# Designing a minibinder for a DUF1036 protein

The target is a DUF1036 domain-containing protein from Rhodobacterales. Its binding site combines strand residues, including N30, R48, N52 and L107, with loops carrying Y26 to V28, W46, A50, P51, V74 to G76 and T90 to K92.

Target sequence: MGAATFFAIATPGAAIASLSLCNQSYDVLNIAIAEPHGAEFVTSGWWRVAPNQCATLRPEALQARYYYIFAADVFGNEALPGSTPMCIATGKFEIEGQQDCLIRGYLDARFYEIDTQQQDNWTVFVAPRP

The binder is a helical protein of 88 residues.

Starting design: QSEELKRRMRRYIEFMMEVALEEGNEELYLLAQEYLDEVESSDSGAYFEFYQEIVSDFDEAFEREGLDPDFLWYFFLKGGRFSRILRR

All structures and binding outcomes here are predicted by computation, not measured. Each design is made from the best design so far and compared with it.

## Helix 1 and the contacts around target R48

The first design combines L5Y in helix 1 with P69R in a loop. It is predicted to bind much more weakly than the starting design. Binder Y5 still lies against target Y26, but R69 only grazes target G91 and K92 and lacks the backbone hydrogen bond that P69 makes to target R48. The binder shifts, and its F48 loses target Y26 and P51. Either a bulkier residue 5 or a less rigid loop could be responsible.

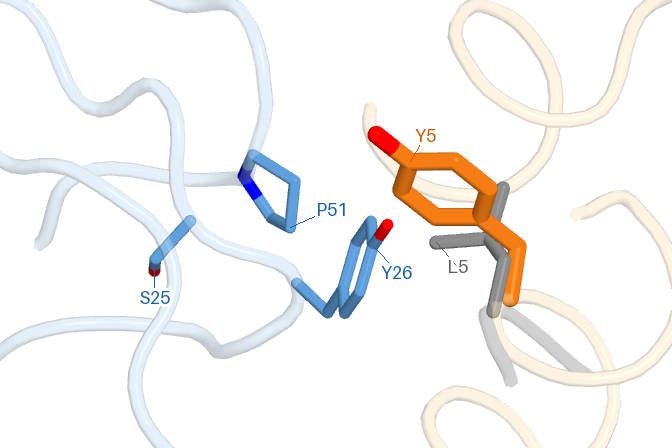
L5Y beside target S25, Y26 and P51, with the old side chain gray, the new one orange and target residues blue. These views use one predicted model apiece and draw its polar contacts as dashes; the description keeps to bonds found in a majority of the models.

Consider Q1D with D59Y, which leaves predicted binding about the same. Binder D1 gains a backbone hydrogen bond to target Y26. In helix 3, Y59 still rests on target R48 but, being uncharged, cannot keep the salt bridge. Gain and loss may cancel, or both may be minor. The starting design is retained.

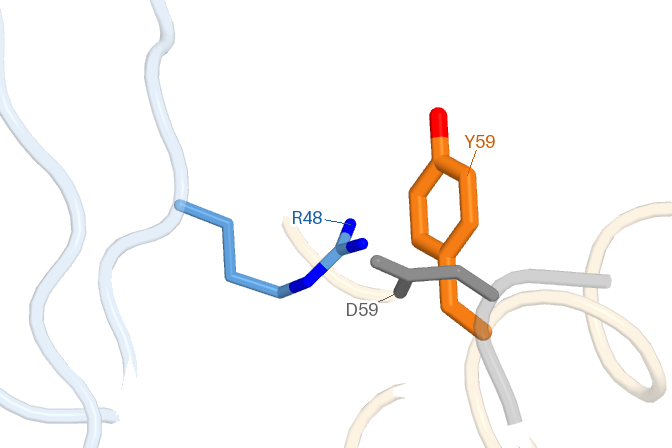
D59Y beside target R48.

The binder bearing R8K and G79A outperforms the starting design in predicted binding. Like arginine, binder K8 lies against target Y26 and D27 and forms a salt bridge with D27. Position 79, in helix 5, has no stable contact before or after, while binder V55 newly reaches target V28. Alanine may steady the helix better than glycine, but neither change is tested alone. Both are carried forward.

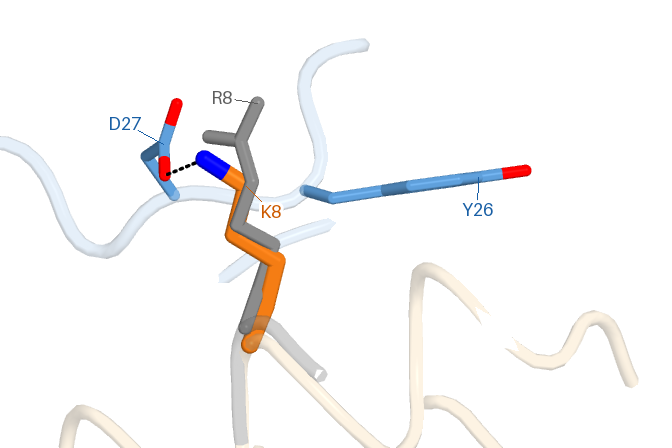
R8K beside target Y26 and D27.

Once F15H and P69K are introduced, the binder is expected to hold the target more loosely. In helix 1, binder F15 covers target V74 and F75, whereas the smaller, more polar histidine reaches only F75. Binder K69 keeps the backbone hydrogen bond to target R48. Poorer coverage of the nonpolar patch is a plausible cause, as is the loss of proline's rigidity. The pair is dropped.

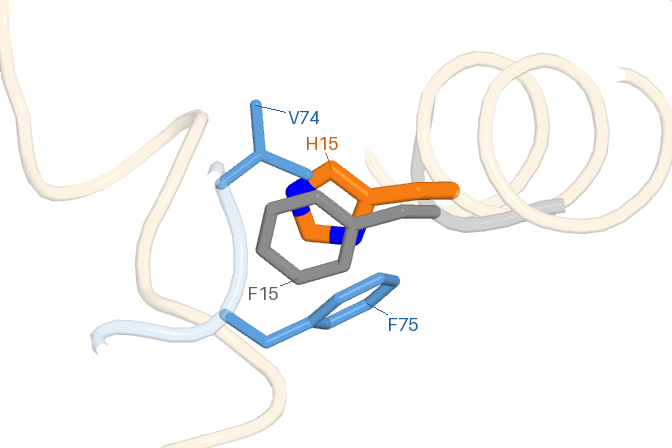
F15H beside target V74 and F75.

## Helix 3 and the loop that follows it

The design with V55L and F71T is classed as strongly affinity-reducing in the prediction. Binder V55 fits against target V28, R48 and A50; leucine loses R48, and nearby binder Q52 loses its hydrogen bond to the backbone of target P51. In the loop, the small T71 gives up phenylalanine's contact with target T90. Leucine may fit helix 3's space poorly, but the loop change could matter as much. Neither is kept.

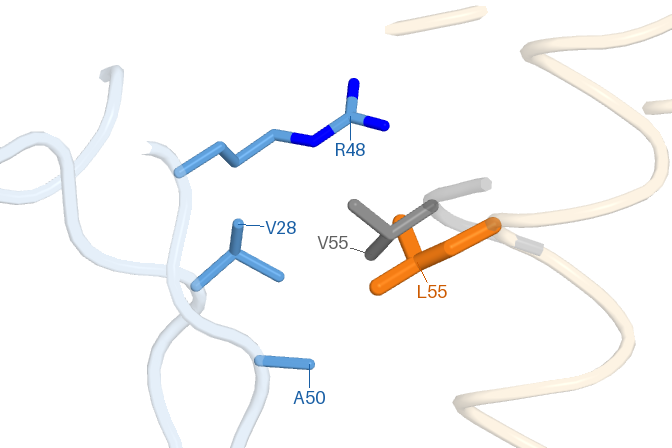
V55L beside target V28, R48 and A50.

When F48A and Y51N are assessed together, modelled binding is far weaker than for the best design so far. Binder F48 normally spans target Y26, P51 and N52, and binder Y51 covers target V28 and P51. Alanine makes no lasting contact, asparagine only brushes target A50, P51 and Q53, and the binder moves. Aromatic rings stack well against proline, so removing both probably strips helix 3 of its seat. The design is set aside.

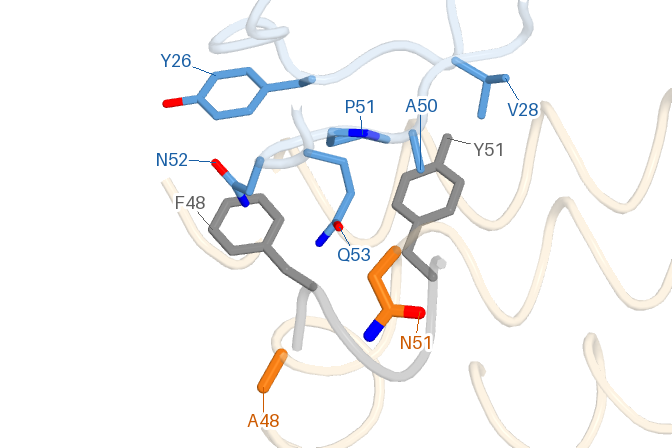
F48A and Y51N near target Y26, V28 and A50 to Q53.

The next design pairs F48L with F76L and is predicted to bind more weakly. Binder L48 keeps target N52 but loses Y26 and P51. In helix 4, L76 touches target F75, where F76 has no stable contact in the best design so far. That gain apparently does not offset the loss of the broad ring at 48, and the pair is discarded.

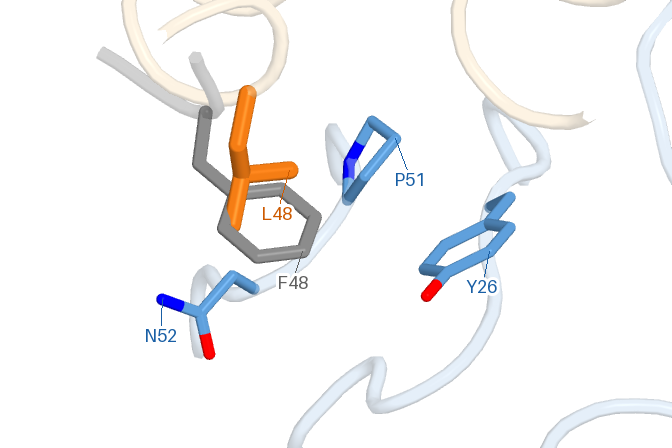
F48L near target Y26, P51 and N52.

Consider D70I with F75L, which tends to worsen computed binding. Binder D70 lies against target W46 and G91 and forms a salt bridge with target R48; isoleucine does none of this. In helix 4, binder L75 gains contact with target V74 and F75. The lost charge pair is the likelier cause, although the changes are not separated. Neither is carried forward.

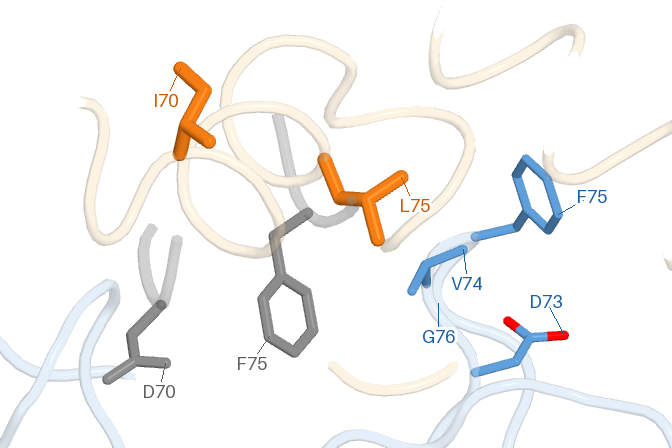
D70I and F75L, with the old binder overlaid on the new pose and target D73 to G76 drawn.

## The nonpolar patches at target P51 and F75

The binder bearing L5A and F48H falls far below the best design so far in predicted binding. Binder A5 still touches target Y26, though with less surface to offer. Binder H48 retains only target N52, so a small polar ring seems a poor substitute for phenylalanine. Both changes thin the packing around target Y26, which may explain the size of the drop. Both are rejected.

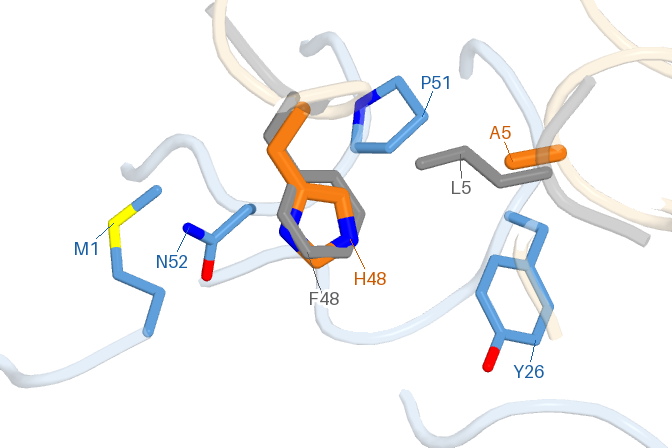
F48H and L5A near target M1, Y26, P51 and N52.

Once F48M and F71L are in place, the binder is expected to bind less tightly. Binder M48 reaches target Y26, P51 and N52, as phenylalanine does, but L71 loses target T90, and helix 3 loses some packing on target R48 and A50. A flexible chain at 48 may pack less well than a flat ring, or the loop may need its phenylalanine. The pair is not kept.

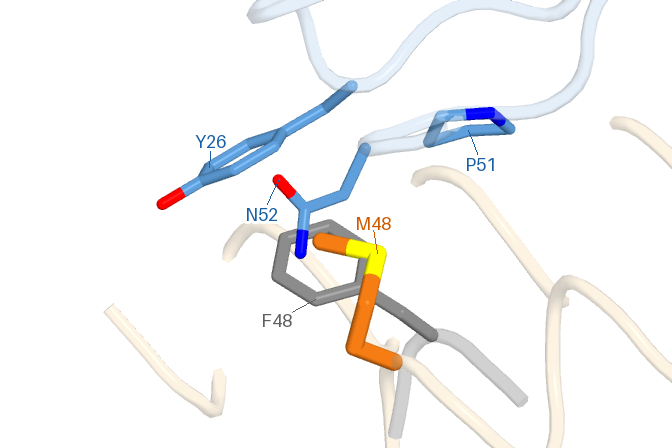
F48M beside target Y26, P51 and N52.

The design with F15I and F76I is classed as strongly affinity-reducing by the prediction. Binder I15 still meets target V74 and F75, and I76 gains target V74, so the contacts do not explain the result. Isoleucine branches close to the backbone and may sit poorly in these helices or disturb the binder's core. The design is dropped.

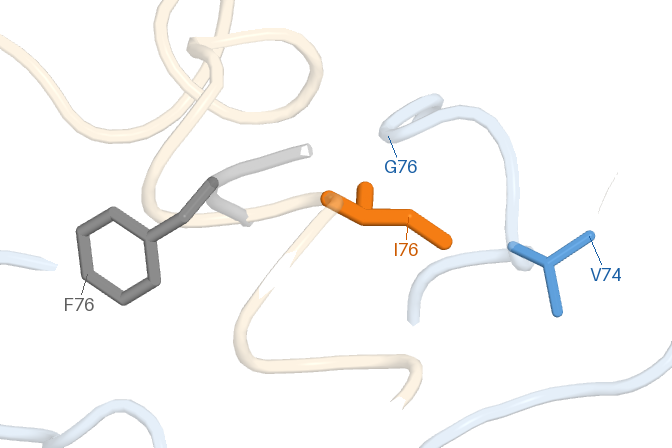
F76I, with the old binder overlaid on the new pose and target V74 and G76 drawn.

When F48Y and Y51F are assessed together, modelled binding is stronger than for the best design so far. The changes move a hydroxyl from one ring to the other. Binder Y48 still spans target Y26, P51 and N52, and F51 still covers target V28 and P51. Elsewhere, binder L5 reaches target P51, while L72 gains target N30 and a hydrogen bond between its backbone and that of target T90. A purely nonpolar ring may suit the V28 patch and let the binder settle, but the credit belongs to the pair. Both join R8K and G79A.

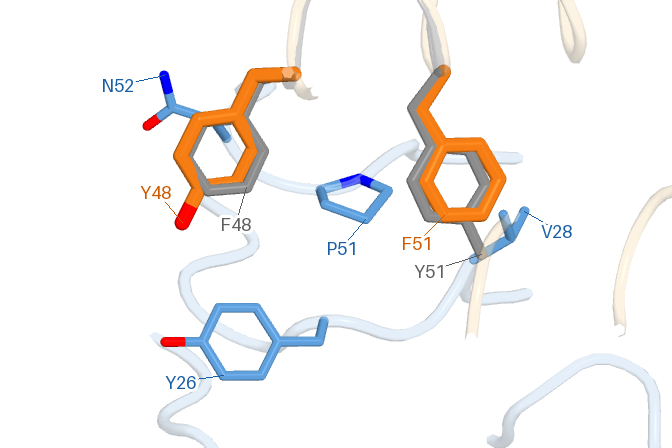
F48Y and Y51F beside target Y26, V28, P51 and N52.

## The surface around target T90 and the binder's helices

The next design makes W73M and F76Y in helix 4 and is predicted to bind more weakly. In the best design so far, neither position holds a stable target contact. Now binder M73 meets target N30 and W46, and Y76 meets target F75 and G76. However, binder L72 loses N30 and W46, and F71 loses target T90. The new contacts seem to come at the loop's expense, and the pair is discarded.

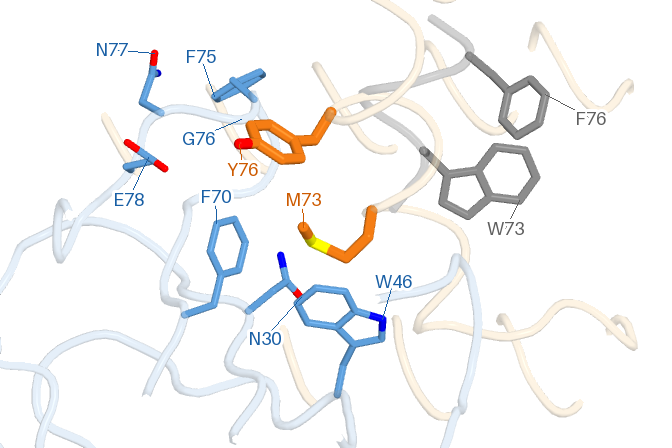
W73M and F76Y, with the old binder overlaid on the new pose and target N30, W46, F75 and G76 among the residues drawn.

Consider W73M with F82Y, which also tends to worsen predicted binding. In helix 5, binder Y82 gains contact with target L107 and a hydrogen bond to the backbone of target D108. Yet M73 again takes over target N30 and W46 from binder L72, and F71 again leaves target T90. The repetition points to W73M, without isolating it, and suggests that tryptophan supports the loop's arrangement. Neither change is kept.

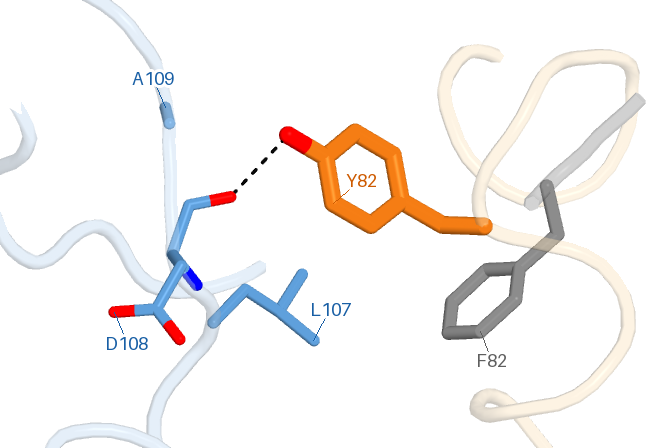
F82Y beside target L107, D108 and A109.

The binder bearing F71D and F76Y underperforms the best design so far in computed binding. Binder D71 only skims target T90 to K92, where phenylalanine rests on T90. Binder Y76 and F82 now touch T90 instead, while binder Y74 leaves target F75 and G76. Replacing a nonpolar ring with a small charged group may unsettle this region, although F76Y could contribute. The design is set aside.

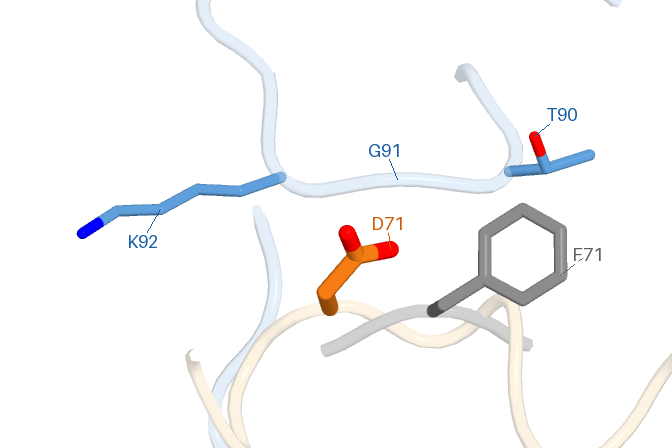
F71D near target T90, G91 and K92.

Once R11P and F51Y are introduced, predicted binding falls steeply. The complex cannot be placed with confidence, so it is unclear what becomes of the contacts from binder R11 to target F75 and from binder F51 to target V28 and P51. Proline lacks the backbone NH that helix 1 needs, making it the likelier cause, especially as earlier designs accommodate Y51. Both changes are rejected.

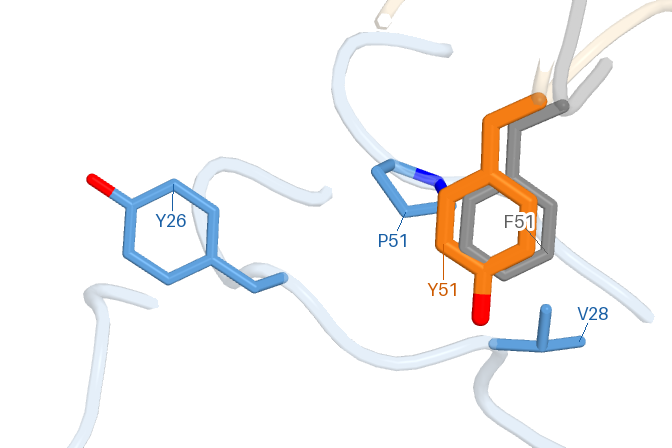
F51Y with target Y26, V28 and P51.

## What the target asks of a binder

The best design overall carries R8K, F48Y, Y51F and G79A. It is predicted to bind more strongly than the starting design, with a confidently modelled interface.

Final design: QSEELKRKMRRYIEFMMEVALEEGNEELYLLAQEYLDEVESSDSGAYYEFFQEIVSDFDEAFEREGLDPDFLWYFFLKAGRFSRILRR

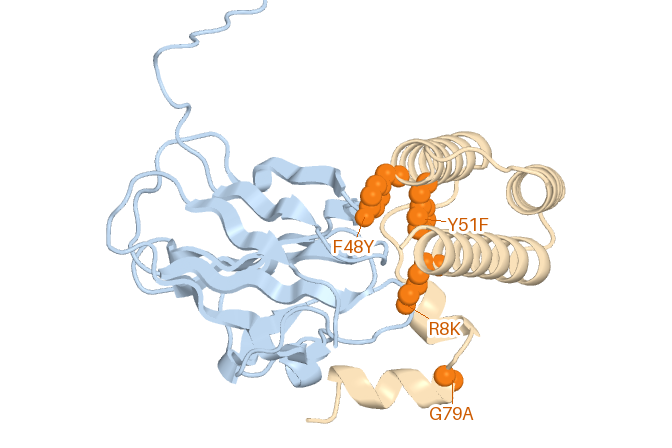
The whole final complex, with the target pale blue, the binder pale orange and side chains that differ from the start as orange spheres.

Since every design changes two positions, preferences at single positions are inferences. The predictions favor large aromatic rings at binder 48 and 51, best as Y48 with F51, over target Y26, V28, P51 and N52. Beside them, they favor a compact valine at 55 and keeping Q52, which bonds to the backbone of target P51. In helix 1, they favor leucine at 5, a positive charge at 8 facing target D27, and phenylalanine at 15 over target V74 and F75.

In the binder's loop, they favor P69 and an acidic residue at 70 facing target R48, with F71 and L72 against target T90. The charge at 59 appears more negotiable. Binder W73 and F76 seem worth keeping even without stable target contacts.

The predictions argue against smaller or non-aromatic replacements for the interface rings, proline within helix 1, and new contacts from helix 4 that displace the loop from the target.